Substitutions in a nanobody against a bacterial helix-turn-helix type 11 domain-containing protein

Target sequence: MTRRSQRAFFRKIYLAWLIDNGRHNLRTLQEKTGMPRRTLQDSLKDLEDIGIRCIFEQSNGERNNCGLYRVMDWGPIRRSWVRSNLLLLKEELEQ

Starting nanobody, numbered sequentially along the chain, as is the target: QVQLVESGGGLVQAGGSLKVSCAASGRTISEYRMAWFRQAPGKEREFVSGIGTVRKTYYADSVKGRFTISRDNTKNTVSLQMDSLKPEDTAVYYCAALVAIFGSIRDPDNADYWGQGTQVTVSS

Folding the sequences together gives this model.
């Protein structure tokens, strides 16, 4: 696996971790990650490619822009490994 | 929102030392990458030093070995110890906070919050 591919994989893991450990919509994820909107949306879609099921749960009301992302299934990714290696992920992703 | 206030600037002779500090309020800095930039008259703002959310540190080549950045999440401060100061280090020093963990810490366009700055003057 190349260095670039590893960082792309770690980025997806970190994104899922943020969602699973906070209250996030697209705006707050953009603020936290600094990713352009389209790149972030593609990355959220790409979580399924590594087996992570992430949905957008719409909140109460008539407004379509209310709601939060939720990780429903980590698939093959062990959550405990992510927690134990969070510092490694951050160190690898920070520039 | 976080507010950043720099302190510790002043006049010092070449070869001397000075420590500048950045106090944050409103939010804890533990989640932010923190950086120091400086701007001399007639020049563009330039990166000096940065510190990641964990322990990674960054230095401009011109200050490496002379400056040391540190963070204290308990006191909600970031500090820059400046040793072996040169007249070329004369500038306004700005504290910056970066919300995102992606993108270069060295790029001022990636900073989300800025302090007002503190003047450091190094006399020959």
């Amino acid at each position: 696996m190349t260095r670039r591919s590893q960082r792309a994989f770690f980025r997806k893991i970190y994104l899922a971790w943020l969602i699973d450990n906070g209250r996030h919509n697209l705006r707050t994820l953009q603020e936290k990650t600094g990713m352009p909107r389209r790149t972030l949306q593609d990355s959220l879609k790409d979580l399924e490619d590594i087996g992570i099921r992430c949905i957008f749960e719409q909140s109460n009301g008539e407004r379509n822009n209310c709601g939060l992302y939720r990780v429903m299934d980590w698939g093959p990714i062990r959550r405990s490994w992510v927690r134990s290696n969070l510092l490694l992920l951050k160190e690898e992703l920070e520039q | 929102q976080v507010q950043l206030v720099e302190s510790g600037g002043g006049l010092v002779q070449a070869g001397g030392s000075l420590k500048v500090s950045c106090a944050a309020s409103g939010r804890t800095i533990s989640e932010y990458r923190m950086a120091w930039f400086r701007q001399a008259p007639g020049k563009e703002r330039e990166f000096v030093s940065g510190i990641g959310t964990v322990r990674k540190t960054y230095y401009a080549d011109s200050v490496k070995g002379r400056f040391t950045i540190s963070r204290d999440n308990t006191k909600n401060t970031v500090s820059l110890q400046m040793d072996s100061l040169k007249p070329e280090d004369t500038a306004v020093y700005y504290c910056a906070a970066l919300v995102a963990i992606f993108g270069s810490i060295r790029d001022p366009d990636n900073a989300d919050y800025w302090g007002q700055g503190t003047q450091v003057t190094v006399s020959s």

All structures and binding outcomes here are computed from models of the complex, not measured.

1. Q: Would R33N in CDR1 and I101V in CDR3 improve predicted binding?

A: Probably not; the design looks far worse. The binder's Arg33 rests against target Glu94, and its Ile101 against target Tyr14, Leu93 and Glu94. The variant has no reliable pose. Asparagine gives up reach and positive charge, and valine some hydrophobic surface, so either could be responsible. The starting sequence remains the working design.

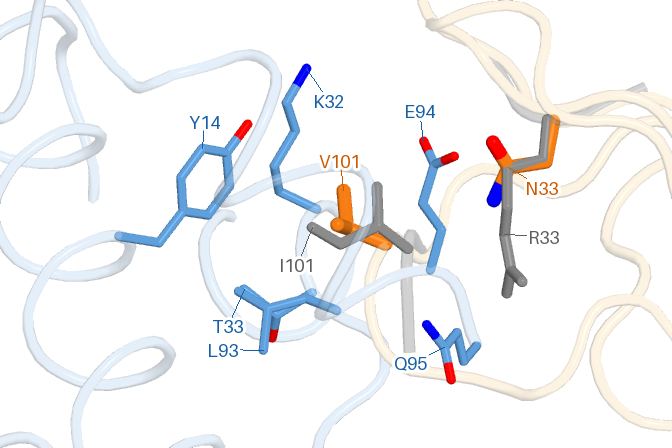
I101V and R33N near target Tyr14, Leu93 and Glu94, with old side chains gray, new ones orange and target residues blue. Each close-up shows one of several predicted models, with close polar atoms joined by dashes; a bond that most other predictions lack is treated as absent in the text.

2. Q: What is the predicted verdict on R33H with I101R: a help, a hindrance, or neither?

A: A large hindrance. No convincing complex forms in the model. Histidine is shorter than arginine and mostly uncharged, perhaps a poorer partner for target Glu94, while Arg101 brings a charge to a position that lay against target Tyr14 and Leu93. Neither substitution is kept.

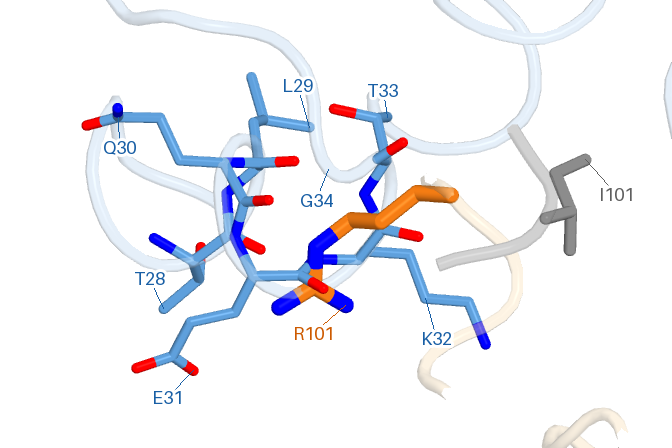
I101R laid onto the earlier pose, near target Glu31, Lys32 and Thr33.

3. Q: Is the expected effect of G52S in CDR2 and G103K in CDR3 on affinity enhancing, neutral, or detrimental?

A: Strongly detrimental. The binder's Gly52 only grazes target Glu94, and its Gly103 only grazes target Gln95, yet the variant cannot be placed with confidence. Replacing glycine adds bulk and restricts the backbone, but such faint contacts do not explain the result. The working design is unchanged.

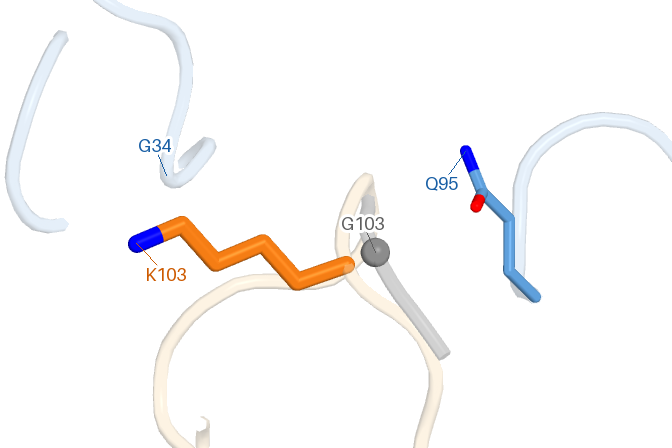
G103K with target Gly34 and Gln95.

4. Q: Would R33K with V99L in CDR3 make a better binder in the model?

A: Probably, yes. The binder's Lys33 keeps arginine's charge and its contact with target Glu94, and adds a hydrogen bond to the backbone of target Gln95. Leu99 packs against target Lys32, which valine hardly reached. Although binder Ala100 eases away from target Thr33, new backbone hydrogen bonds join binder Ile101 to target Lys32 and Gln95, and binder Phe102 to target Thr33. The pair seems to seat CDR3 more closely, and the variant becomes the working design.

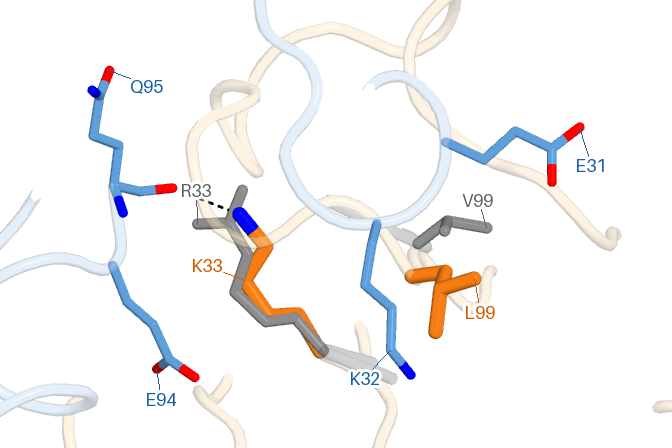
R33K and V99L with target Glu31, Lys32, Glu94 and Gln95.

5. Q: Are T53Y in CDR2 and F102I in CDR3 predicted to help, hinder, or do neither?

A: They hinder severely. The binder's Thr53 hydrogen-bonds to target Glu94 through both backbone and side chain, and its Phe102 nestles among target Arg11, Thr33, Met35 and Leu93. The variant loses a dependable pose. Tyrosine may be too large to copy threonine's bonding, and isoleucine may fill the ring's space poorly. Both are discarded.

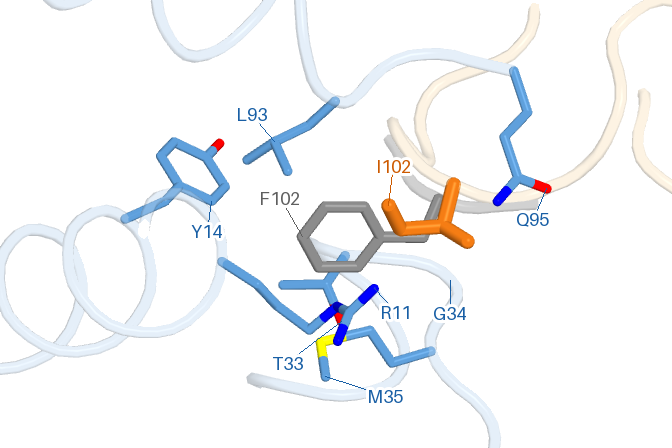
F102I among target Arg11, Tyr14, Thr33, Met35 and Leu93.

6. Q: Classify the predicted effect of Y58G in CDR2 with I101R: enhancing, neutral, or detrimental?

A: Highly detrimental. Glycine removes the binder ring that leans on target Gln95. Arginine replaces an isoleucine that, in the working design, touches target Tyr14, Thr33, Lys90 and Glu94. The model finds no credible arrangement, possibly because of lost packing, a charge near target Lys90, or both. The pair is dropped.

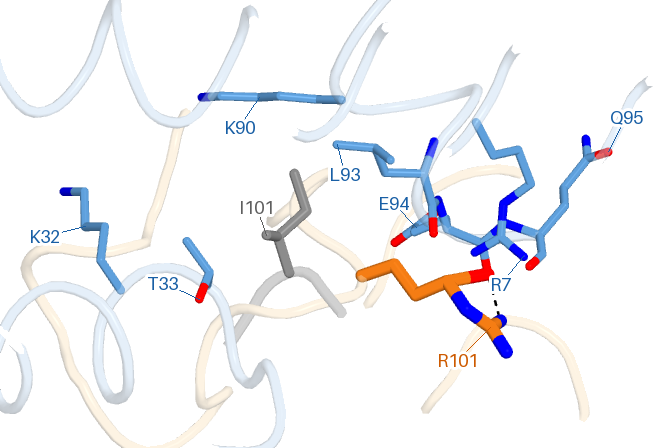
I101R near target Lys32, Thr33, Lys90 and Glu94.

7. Q: Would Y58D and F102Q be expected to improve binding?

A: Probably not; this looks much worse. Both binder rings become polar side chains, and the pose becomes uncertain. Aspartate would put negative charge near target Gln95 and its acidic neighbor Glu94, while glutamine offers target Met35 and Leu93 little hydrophobic surface. The working design stands.

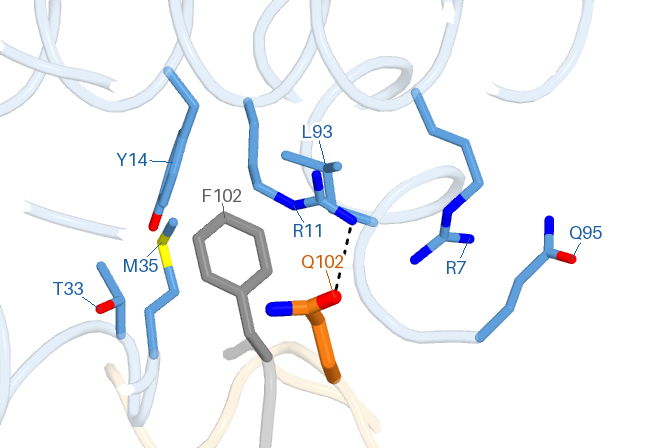
F102Q with target Arg11, Thr33, Met35 and Leu93.

8. Q: What does the model make of K33N with Y58Q: a help, a hindrance, or neither?

A: A major hindrance. The binder's Lys33 bonds to the backbone of target Gln95, and its Tyr58 lies against the same residue. With both replaced, no pose is trustworthy. Shorter side chains may leave the target's chain end unsupported, so the working design keeps lysine and tyrosine.

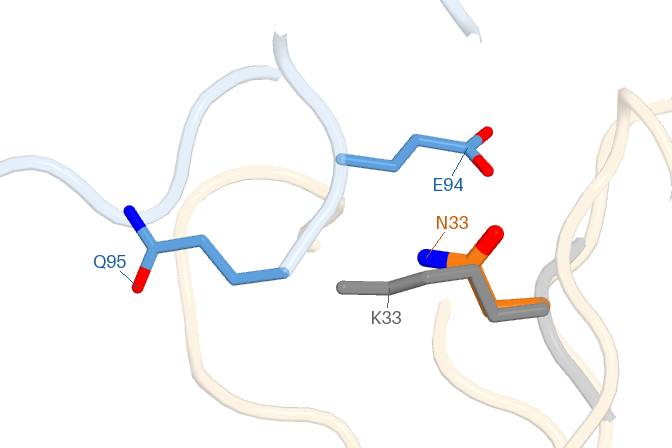
K33N laid onto the earlier pose, with target Glu94 and Gln95.

9. Q: For A100Q and F102W in CDR3, is the computed effect enhancing, neutral, or detrimental?

A: Detrimental. The binder's Gln100 packs against target Gly34, which alanine only brushed. Trp102 keeps phenylalanine's packing partners and backbone bond to target Thr33, but trades a bond to target Gln95 for one to the backbone of target Leu93. Binder Val54 and Ile101 also gain contact with target Lys90 and Lys32, respectively. The larger ring evidently fits in the model, and the contacts do not clearly explain the decline. Neither change is retained.

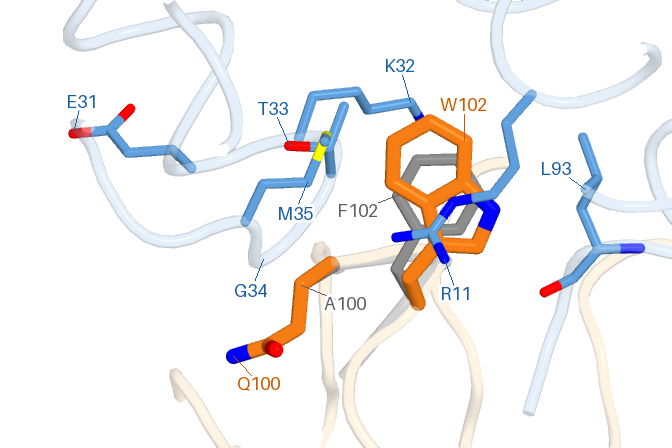
F102W and A100Q with target Arg11, Thr33, Gly34, Met35 and Leu93.

10. Q: Would L99V with I101P raise predicted affinity?

A: Probably not; it looks far worse, with no well-supported pose. Valine shortens the binder side chain that meets target Lys32. Proline has no amide hydrogen, so it likely disrupts the backbone bonding between binder position 101 and target Lys32 and Gln95. The working design stays.

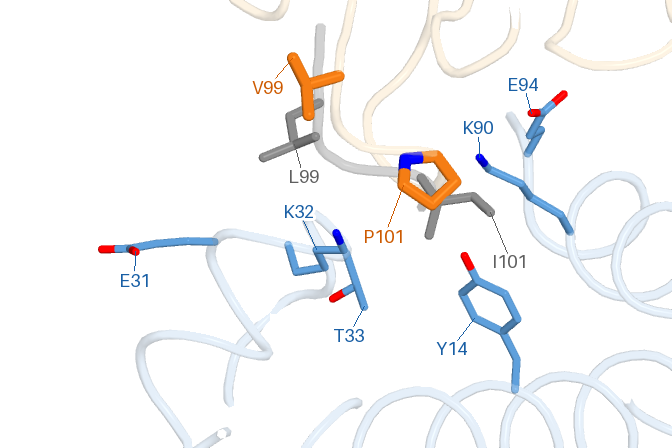
I101P and L99V near target Tyr14, Lys32, Thr33 and Glu94.

11. Q: Should K56L in CDR2 with I101L be expected to help, hinder, or do neither?

A: To hinder greatly. The binder's Lys56 donates a side-chain hydrogen bond to the backbone of target Glu94, which leucine cannot do. Leu101 stays hydrophobic but branches differently from the isoleucine beside target Tyr14 and Thr33. The model cannot settle on a complex, and the two effects cannot be separated here. Both are set aside.

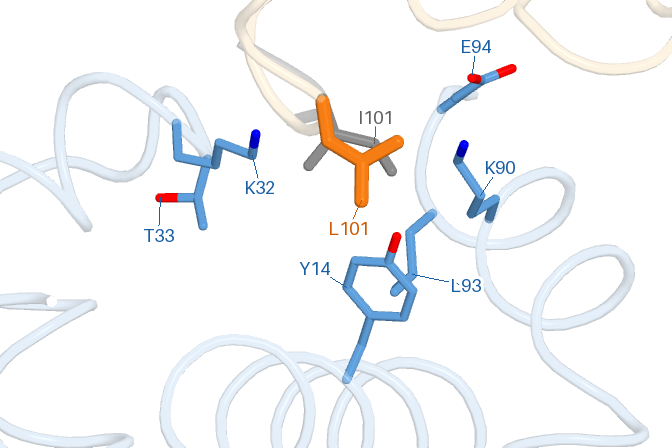
I101L with target Tyr14, Thr33, Lys90 and Glu94.

12. Q: How do I101N and I105Y in CDR3 classify for predicted affinity: enhancing, neutral, or detrimental?

A: Sharply detrimental. Asparagine makes the binder's contact with target Tyr14 polar. Tyrosine enlarges binder position 105, where isoleucine both packs against target Gln95 and pairs with its backbone. No reliable pose remains, perhaps through lost hydrophobic contact or crowding. Both isoleucines stay.

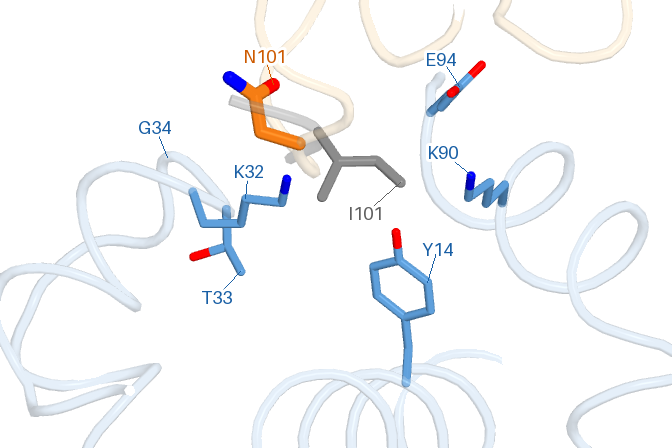
I101N near target Tyr14, Thr33, Lys90 and Glu94.

13. Q: Would L99V with S104D in CDR3 improve the modelled binding?

A: Probably not; it looks worse. The binder's Val99 only skims target Glu31 and Lys32, giving up leucine's packing, and binder Ile101 loses its backbone bond to target Gln95. Asp104, like serine, makes little contact with that glutamine. This fits a preference for a larger residue at 99, though the added charge may also matter. The pair is not adopted.

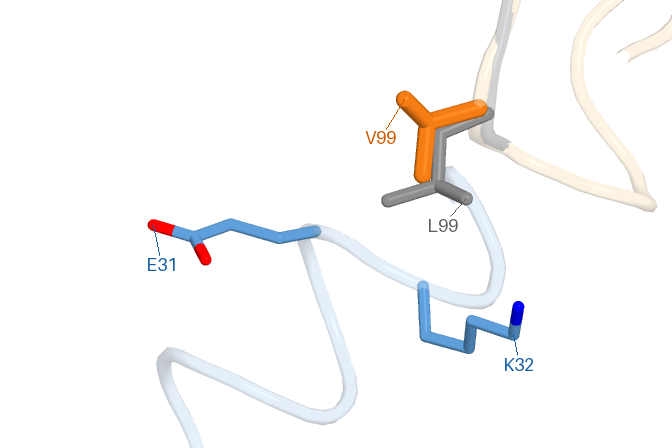
L99V with target Glu31 and Lys32.

14. Q: What is the predicted verdict on T53P and R55Q in CDR2: a help, a hindrance, or neither?

A: A severe hindrance, leaving the pose in doubt. Proline lacks the hydroxyl and amide hydrogen that the binder's Thr53 can offer target Glu94. Binder Arg55 scarcely meets target Glu91, but glutamine would remove any attraction between their charges. The working design is unchanged.

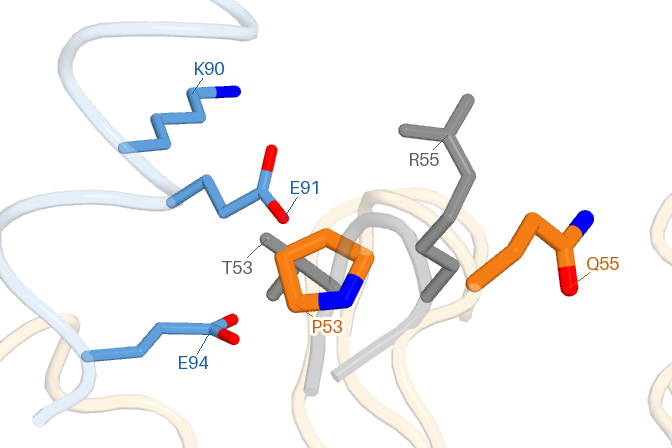
T53P and R55Q with target Lys90, Glu91 and Glu94.

15. Q: Classify the expected effect of I101Y with F102T: enhancing, neutral, or detrimental?

A: Very detrimental. The variant has no convincing placement. Tyrosine may crowd the space that the binder's Ile101 occupies by target Tyr14 and Thr33, while threonine is probably too small to span target Arg11, Met35 and Leu93 as Phe102 does. Neither is carried forward.

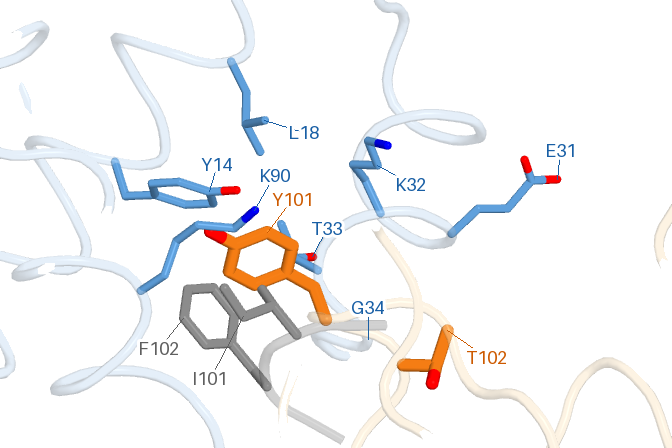
I101Y and F102T laid onto the earlier pose, near target Tyr14, Lys32 and Thr33.

16. Q: Would L99Y with A100L strengthen predicted binding?

A: Probably, yes. The binder's Tyr99 packs against target Glu31 as well as Lys32, plausibly because a broad ring can cover the carbon stems of those side chains. Leu100 makes firmer contact with target Gly34 than alanine did. Elsewhere, binder Val54 reaches target Lys90, binder Ile101 packs against target Lys32, and the backbone of binder Lys56 bonds to target Glu91. Both substitutions enter the working design.

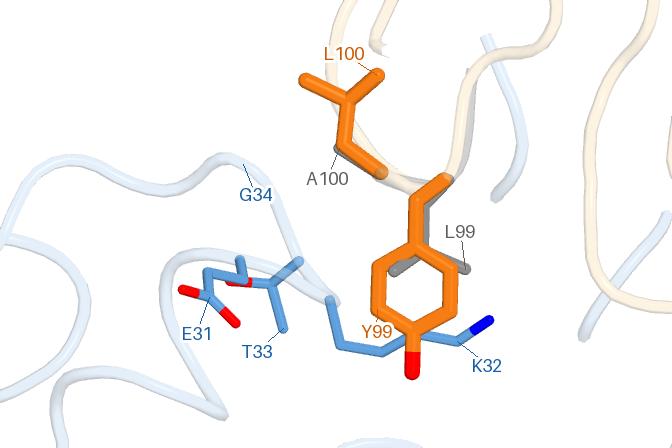
A100L and L99Y with target Glu31, Lys32, Thr33 and Gly34.

17. Q: In the model, is L100A with G103K a help, a hindrance, or neither?

A: A help. Binder position 100 returns to light contact, and Lys103 takes over the packing against target Gly34. Target Tyr14 now meets binder Phe102 instead of Ile101. Leucine at 100 therefore appears dispensable. Lysine at 103 also featured in trial 3, so its effect seems to depend on the other residues present. This variant becomes the working design.

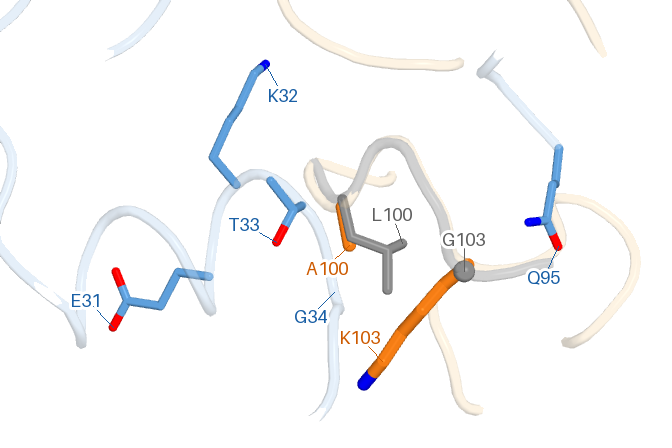
L100A and G103K with target Thr33, Gly34 and Gln95.

18. Q: Is G52R with I101L predicted to be enhancing, neutral, or detrimental?

A: Detrimental. The binder's Arg52 reaches target Glu94 and Gln95, packing against them and bonding to their backbones. Leu101 preserves isoleucine's contacts and adds target Tyr14. However, binder Arg55 and Lys56 lose their backbone bonds to target Glu91, and binder Tyr58 parts from target Gln95. Arginine may be displacing the rest of CDR2, though its effect is not isolated. The working design stays.

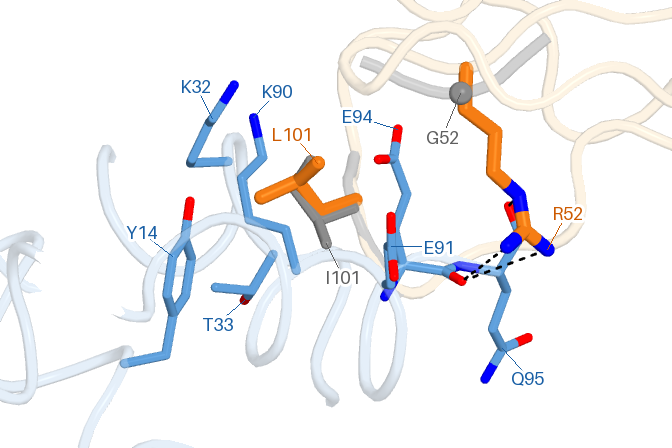
I101L and G52R with target Tyr14, Lys32, Glu91, Glu94 and Gln95.

The best design comes from trial 17 and differs from the start by R33K, V99Y and G103K. It is predicted to bind far better, with moderate confidence in the modelled interface.

Final sequence: QVQLVESGGGLVQAGGSLKVSCAASGRTISEYKMAWFRQAPGKEREFVSGIGTVRKTYYADSVKGRFTISRDNTKNTVSLQMDSLKPEDTAVYYCAALYAIFKSIRDPDNADYWGQGTQVTVSS

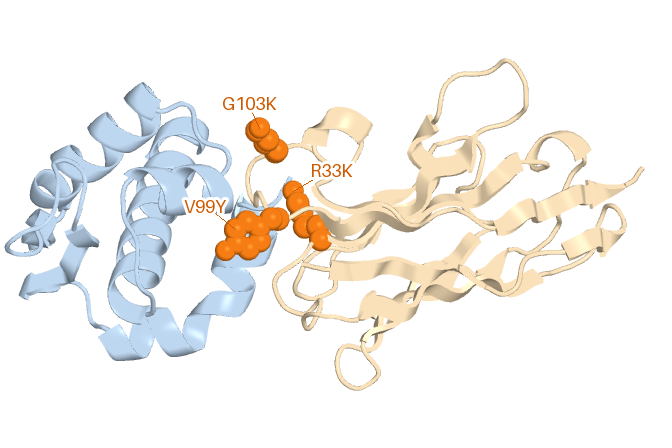
The whole final complex, with the target pale blue, the binder pale orange and side chains that differ from the start as orange spheres.

The predictions favor a binder that holds both the target's Glu31 to Met35 stretch and its chain end, from Leu87 to Gln95. CDR3 bridges them, with isoleucine at 101 and phenylalanine at 102 supplying hydrophobic packing and backbone bonds. Binder position 99 appears to suit a large side chain such as tyrosine against target Glu31 and Lys32. Alanine suffices at 100 when Lys103 covers target Gly34, and the binder's Glu31 forms a salt bridge with target Lys32.

Around target Glu94 and Gln95, the models favor a long, positive donor at binder position 33, a small hydroxyl at 53, and packing from Tyr58 and Ile105. Binder Val54 rests on the target helix at Leu87, Lys90 and Glu91, while the backbones of binder Arg55 and Lys56 bond to that glutamate.

Substitutions came in pairs, so blame for any single one is tentative. Still, the predictions argue against proline at binder positions 53 or 101, polar or charged residues at 101, and loss of the rings at 58 or 102. They also caution against shortening 33 to asparagine or histidine, and against adding contacts at 52 at the expense of those CDR2 already makes.